The problem at this site is to cover a greasy patch while satisfying the charges around it. The target, a DUF6922 domain-containing protein from Flavobacteriales, presents phenylalanine and proline side chains amid both acidic and basic residues. The binder is a nanobody, numbered sequentially along its chain, as is the target.

Target: MDFEKAYKTIIVRIIEHRKQDEIDKIVHFYGHEKVIKTIRDEIYFLPNYAIDRAIRFFPELKKEEMYCYLNRKDNPYHWI

Starting nanobody: QVQLQESGGGLVQPGGSLRLSCAASGSVDNIYNMGWYRQDPGKGRELVALIYSYGYISYAGSVKGRFTISRDNAKNTVYLEMSSLKPEDTAVYYCNAKQLLDDYDFLNFWGQGTQVTVSS

Predicted starting complex, target first:
Amino acid sequence: MDFEKAYKTIIVRIIEHRKQDEIDKIVHFYGHEKVIKTIRDEIYFLPNYAIDRAIRFFPELKKEEMYCYLNRKDNPYHWI
Amino acid sequence: QVQLQESGGGLVQPGGSLRLSCAASGSVDNIYNMGWYRQDPGKGRELVALIYSYGYISYAGSVKGRFTISRDNAKNTVYLEMSSLKPEDTAVYYCNAKQLLDDYDFLNFWGQGTQVTVSS
Repeated sequence: MDFEKAYKTIIVRIIEHRKQDEIDKIVHFYGHEKVIKTIRDEIYFLPNYAIDRAIRFFPELKKEEMYCYLNRKDNPYHWI
Repeated sequence: QVQLQESGGGLVQPGGSLRLSCAASGSVDNIYNMGWYRQDPGKGRELVALIYSYGYISYAGSVKGRFTISRDNAKNTVYLEMSSLKPEDTAVYYCNAKQLLDDYDFLNFWGQGTQVTVSS
């Protein structure tokens, strides 16, 4: 797998499955800034628990600035 | 247990400078990040500056260019050098450390807080 082309999928899987040593590895490979920008600006969907975990790992993330959370504002789940 | 001792707060005029210190003691291994948060009365704590164990530093937009976080590994101490202070920087400043508990969780440790007041 070309890690430079599949970085979104890799980062989503790591955040959802959340071993700390794996997060450290993706930060070392991609760099902190790219990991943060990917989580904030590029990932279309994360479940609520994964959003919370991302913020726990990276406290500079703000839920209200994350694409996956902003995308949820049109989510019909708000009627349930 | 990690104990955090904050110091360096006080009263300063607008445009002035302060240096906050946070000395960590106790079981200080496996700290993932340390940072400074601030709190206005009646509000939650806002992240100000953060330093990760691997050296990456992040700032809140409102303080970028004016505040500098640093760490002295020999002293287990984190500093916040604040310059060009504004009245809106007035708050209680808290030091935080996140220590890895296991692969999935960490413990949060907080200092007692130190008051920074920027007079108008």

All structures and outcomes here come from computational prediction, not from experiment. Each variant is built on and compared with the incumbent, the best design so far.

The first substitution is D105I, at a CDR3 aspartate that forms a salt bridge with target R56. The variant is predicted to bind worse, and the model cannot place it reliably. Isoleucine cannot pair with arginine, so the lost charge partner is a likely cause.

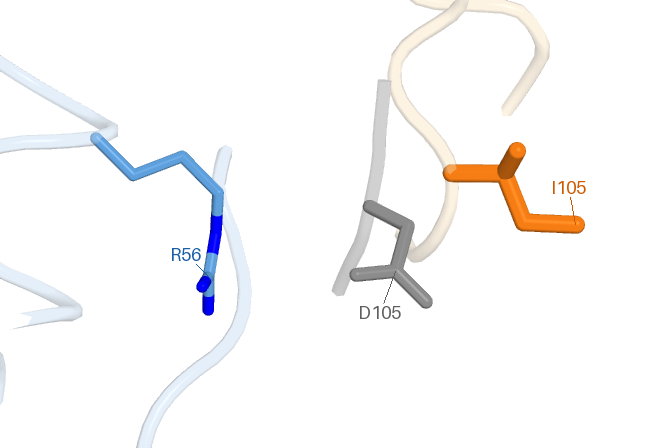
D105I near target R56, with the old side chain in gray, the new one in orange and target residues in blue. The close-ups each come from a single predicted structure, whose polar contacts are dashed; some don't hold up in repeat predictions, and the text doesn't count them.

Next, Y52T, Y104E and F106K come together. In CDR2, Y52 lies against target H32, F58 and E60 and hydrogen-bonds to E60. In CDR3, Y104 touches target R18 and K19, and F106 touches target R56 and F57. Predicted affinity is lower, with no dependable binding geometry. Three aromatic rings go at once, so none can be blamed individually.

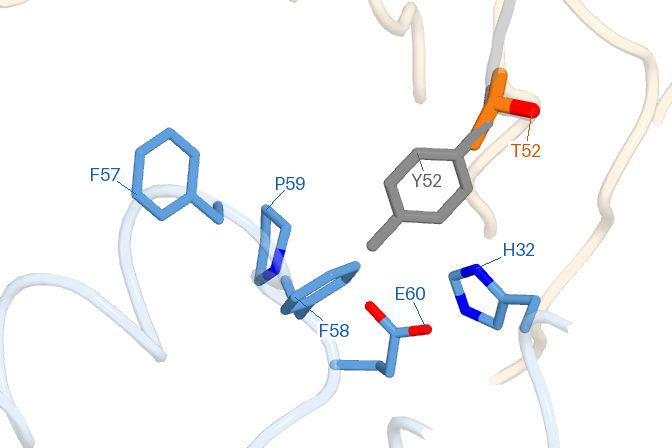
Y52T, overlaid on the incumbent's pose, with target H32 and F57 through E60.

Y52M replaces that same CDR2 tyrosine on its own. It is expected to reduce affinity, and the binder's placement is again uncertain. Methionine is hydrophobic but lacks the flat ring and hydroxyl, which suggests that this spot needs one or both.

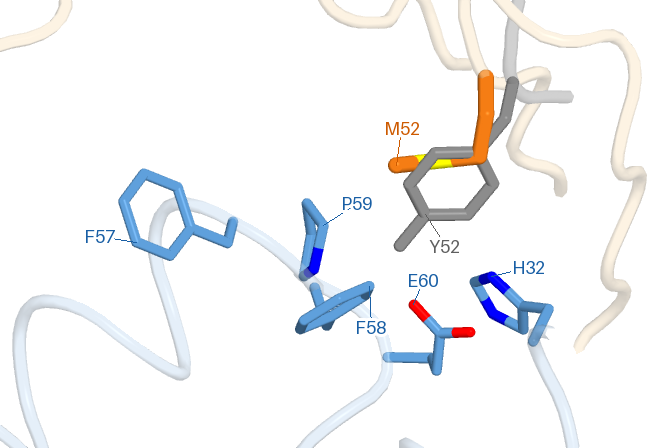
Y52M with target H32 and F57 through E60.

Y104E, taken alone, puts an acid where tyrosine meets target R18 and K19. This is predicted to be harmless but no improvement. The glutamate only grazes R18, and binder D103 loses its backbone hydrogen bond to target Q20. The ring seems dispensable, and nearby opposite charges evidently do not guarantee a salt bridge.

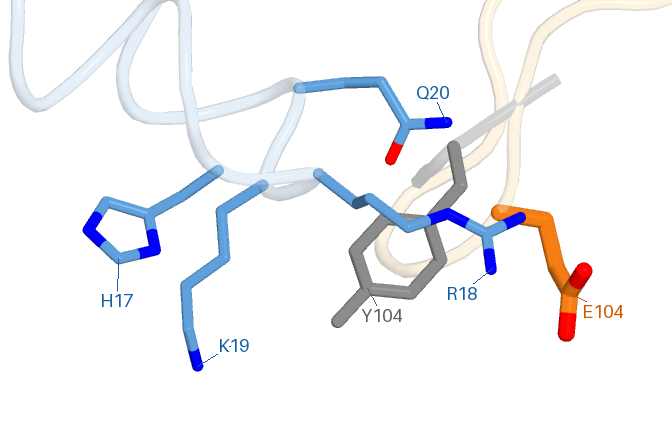
Y104E with target H17 through Q20.

F106L shrinks the side chain resting on target R56 and F57. The variant is predicted to bind better and becomes the incumbent. Leucine keeps both contacts, while binder Y32 in CDR1 now reaches F57. A smaller hydrophobe may let the two loops settle around that ring together.

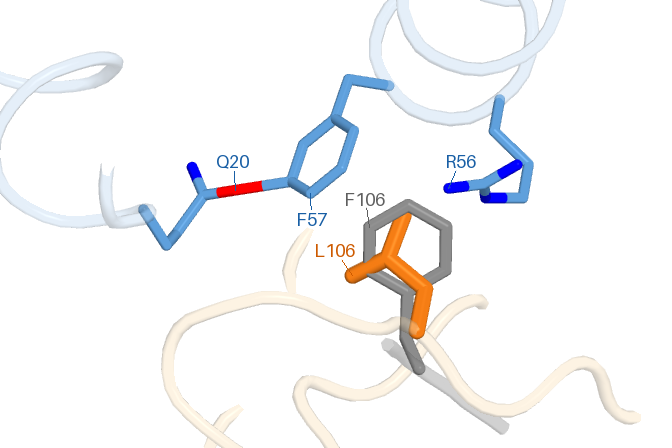
F106L with target Q20, R56 and F57.

Y32R changes that CDR1 tyrosine, which touches target Q20 and F57. It is expected to enhance affinity and is carried forward. The arginine still lies along F57, hydrogen-bonds to its backbone and forms a salt bridge with target D24; binder Y52 also gains contact with target P59. Arginine probably suits this boundary because its long stem covers nonpolar surface while its tip reaches polar partners.

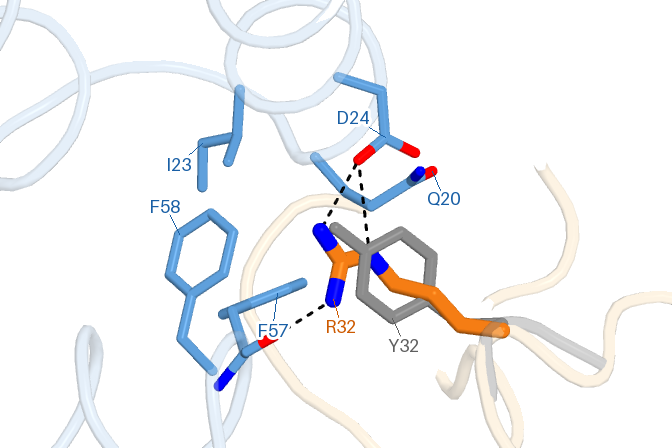
Y32R with target Q20, I23, D24, F57 and F58.

L100E introduces a charge at a CDR3 leucine that touches target Q20. Predicted affinity is essentially unchanged, so leucine stays. Glutamate keeps the contact, and binder D102 and D105 gain backbone hydrogen bonds with Q20. However, it sits near the like-charged target D24, binder R32 loses its hydrogen bond to target F57, and binder Y104 leaves target K19. Gains and losses may cancel.

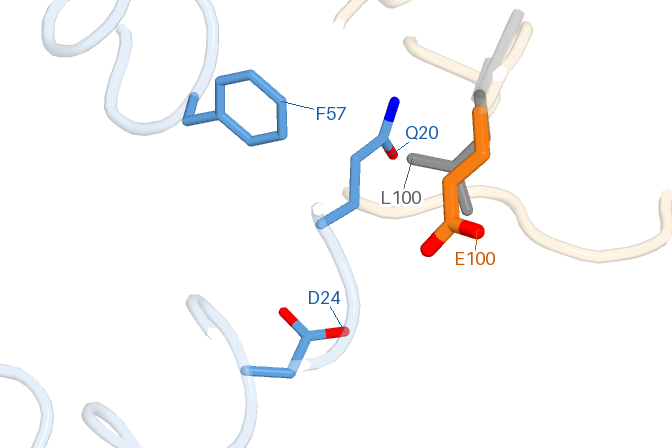
L100E with target Q20, D24 and F57.

Another variant combines Y52L, D103N and D105N. Binder Y52 spans target H32, F58, P59 and E60; D103 touches target K19 and bonds backbone to backbone with Q20; D105 pairs with target R56. The set is predicted to be very harmful, and no trustworthy complex emerges. This fits the earlier losses at binder positions 52 and 105, though each substitution's share is unknown.

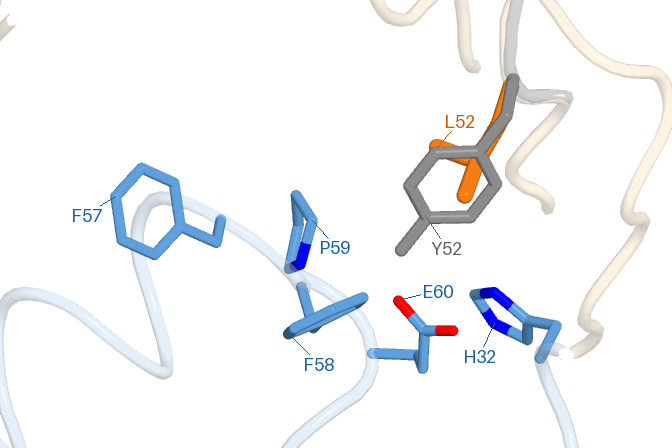
Y52L with target H32 and F57 through E60.

L100R gives the leucine beside target Q20 a positive charge instead. Predicted affinity is higher, making this the incumbent. Arginine keeps the Q20 contact and forms a salt bridge with target D21, and the backbone hydrogen bonds from binder D102 and D105 to Q20 appear again. Glutamate produces those bonds too, so the advantage may lie in matching the neighboring acids.

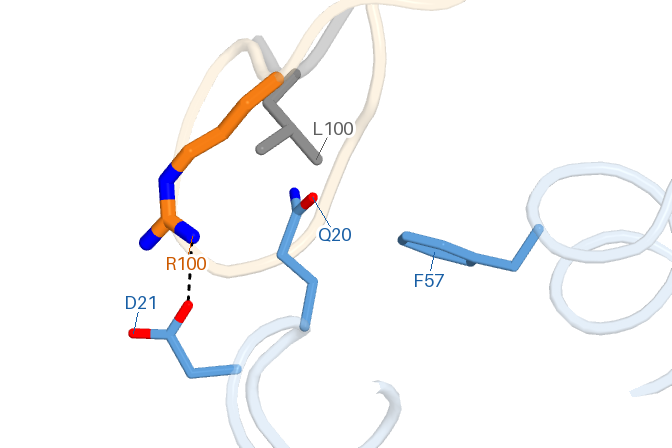
L100R with target Q20, D21 and F57.

Y54F, D103N and L106I are then applied together. In CDR2, Y54 touches target V27 and hydrogen-bonds to target H32. Binder D103 now has a salt bridge with target K19 besides its backbone bond, and L106 rests on target R56 and F57. The variant is predicted to bind much worse and has no well-defined orientation. Each change looks conservative, yet together they remove a hydroxyl and a charge and move a branch point. Which matters most is unresolved.

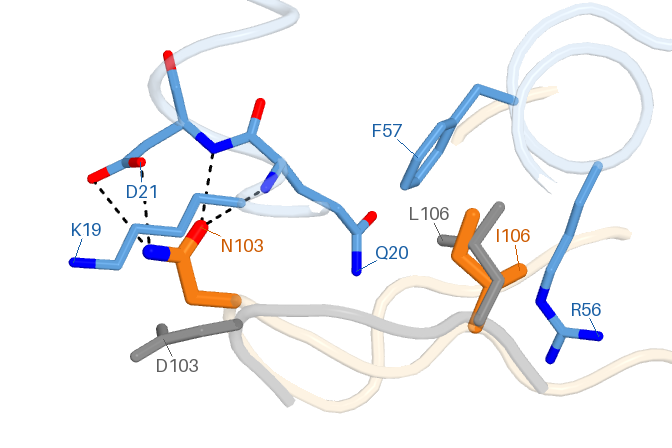
D103N and L106I with target K19, Q20, D21, R56 and F57.

R100Q neutralizes the arginine that touches target Q20 and pairs with D21. The substitution is expected to reduce affinity. Glutamine hydrogen-bonds to Q20, but the salt bridge goes, as do the backbone bonds from binder D102 and D105. In this loop arrangement, the new bond apparently cannot make up the difference.

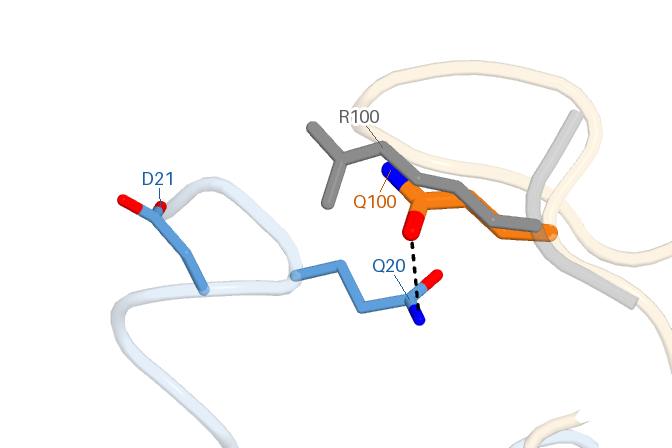
R100Q with target Q20 and D21.

N30G and N33T in CDR1 arrive with N108D in CDR3. Of the old residues, only N33 has even a light contact, with target F57 and P59. The combination is predicted to be helpful and takes over as incumbent. T33 sits against P59, while G30 and D108 make no lasting contact. Binder S58 gains a hydrogen bond to target E60, and Y104 a backbone one to target R53. Meanwhile, binder R100 largely withdraws from target Q20, and D102 and D105 lose their bonds to it. Threonine's methyl group plausibly suits proline, but the credit belongs to the set.

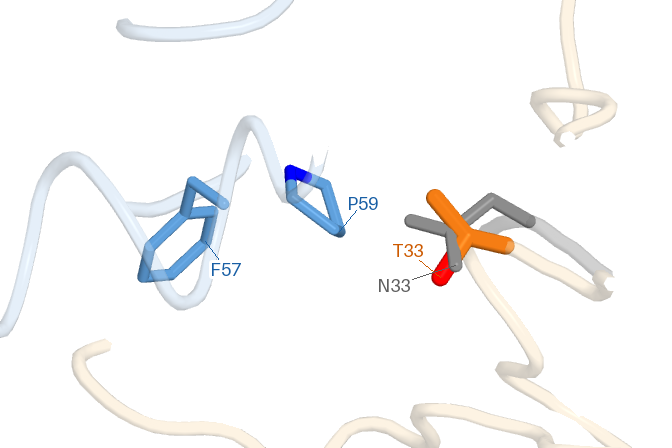
N33T with target F57 and P59.

D103G deletes the side chain paired with target K19, at the residue whose backbone bonds to Q20. The variant is predicted to bind about equally well and is not kept. The backbone bond survives, although the K19 interactions vanish, binder T33 leaves target P59, and binder S58 loses its bond to target E60. This salt bridge therefore appears optional.

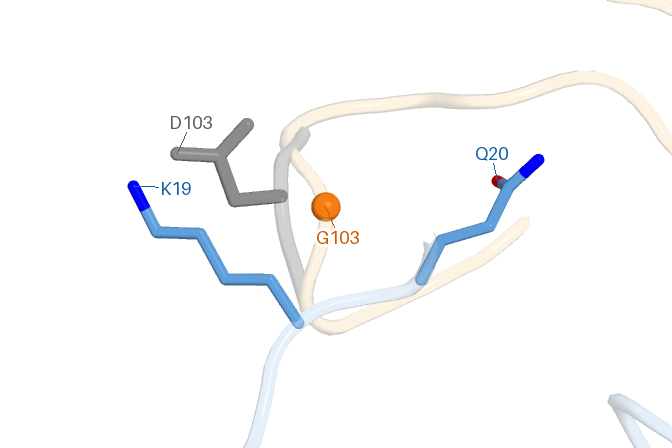
D103G with target K19 and Q20.

S58H enlarges the CDR2 serine that touches and hydrogen-bonds to target E60. No real change in affinity is expected, and serine remains. Histidine reproduces both interactions, while binder Y52 loses its packing against E60, so the extra bulk may merely redistribute contact.

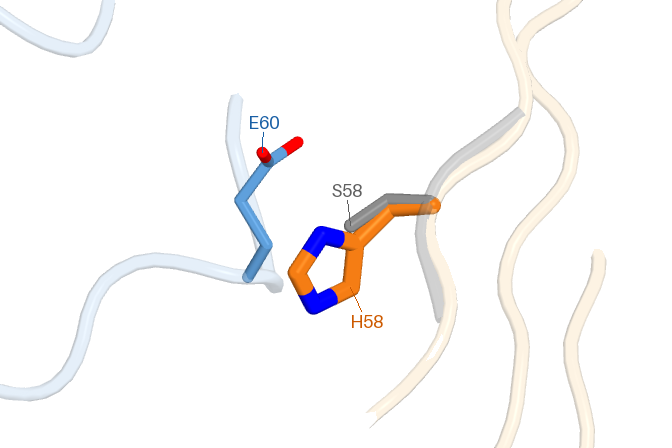
S58H with target E60.

S58Y puts a still larger ring in place of the serine beside target E60. It is predicted to be harmless, without displacing the incumbent. Tyrosine touches E60 with no hydrogen bond, and binder Y52 again loses packing there. The position seems tolerant of different sizes.

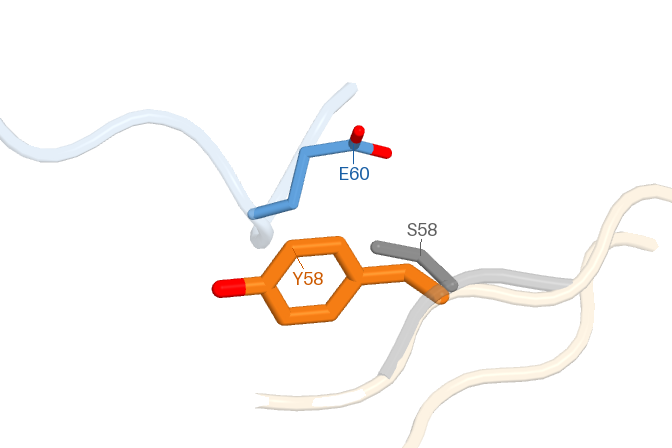
S58Y with target E60.

R100S shortens an arginine that now only brushes target Q20. Predicted affinity stays level, and arginine is retained. Serine hydrogen-bonds to Q20. The contrast with R100Q may reflect context, since arginine has little contact left to lose in this incumbent.

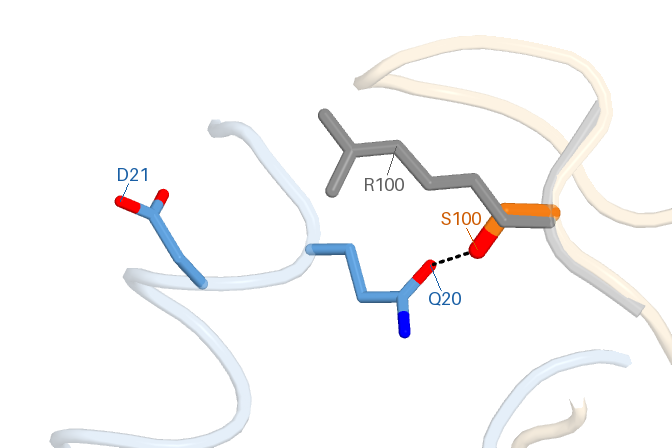
R100S with target Q20 and D21.

The best design overall carries N30G, Y32R, N33T, L100R, F106L and N108D. It is predicted to bind far better than the starting nanobody, with a confidently modelled interface.

Final nanobody: QVQLQESGGGLVQPGGSLRLSCAASGSVDGIRTMGWYRQDPGKGRELVALIYSYGYISYAGSVKGRFTISRDNAKNTVYLEMSSLKPEDTAVYYCNAKQRLDDYDLLDFWGQGTQVTVSS

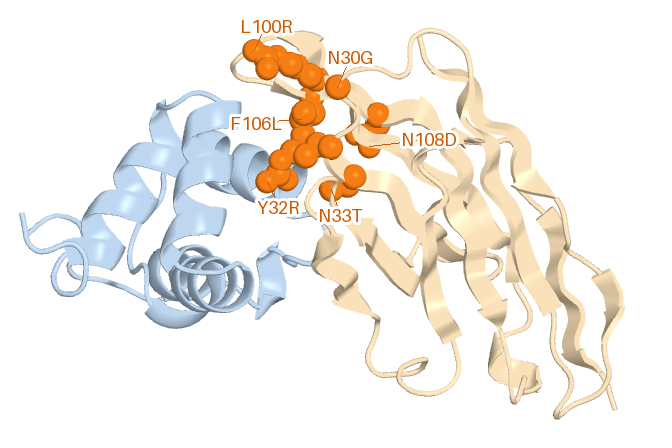
The final complex, with the target in pale blue, the binder in pale orange and the changed side chains as orange spheres.

The predictions favor a binder that surrounds target F57 through E60 and pairs with the flanking charges. At target F57, they favor leucine over phenylalanine at binder position 106, and arginine at 32 to reach target D24. Tyrosine at binder 52 covers target H32 and F58 through E60, and aspartate at 105 pairs with target R56. Tyrosines at binder 54 and 56 also cover target H32, and threonine at 33 meets target P59, though none is tested alone.

Binder positions 58, 103 and 104 accept some quite different side chains, and arginine at 100 helps in one background but is replaceable in another. The predictions argue against replacing binder Y52, putting a hydrophobe in place of D105, or removing several polar interactions at once, however mild each substitution looks.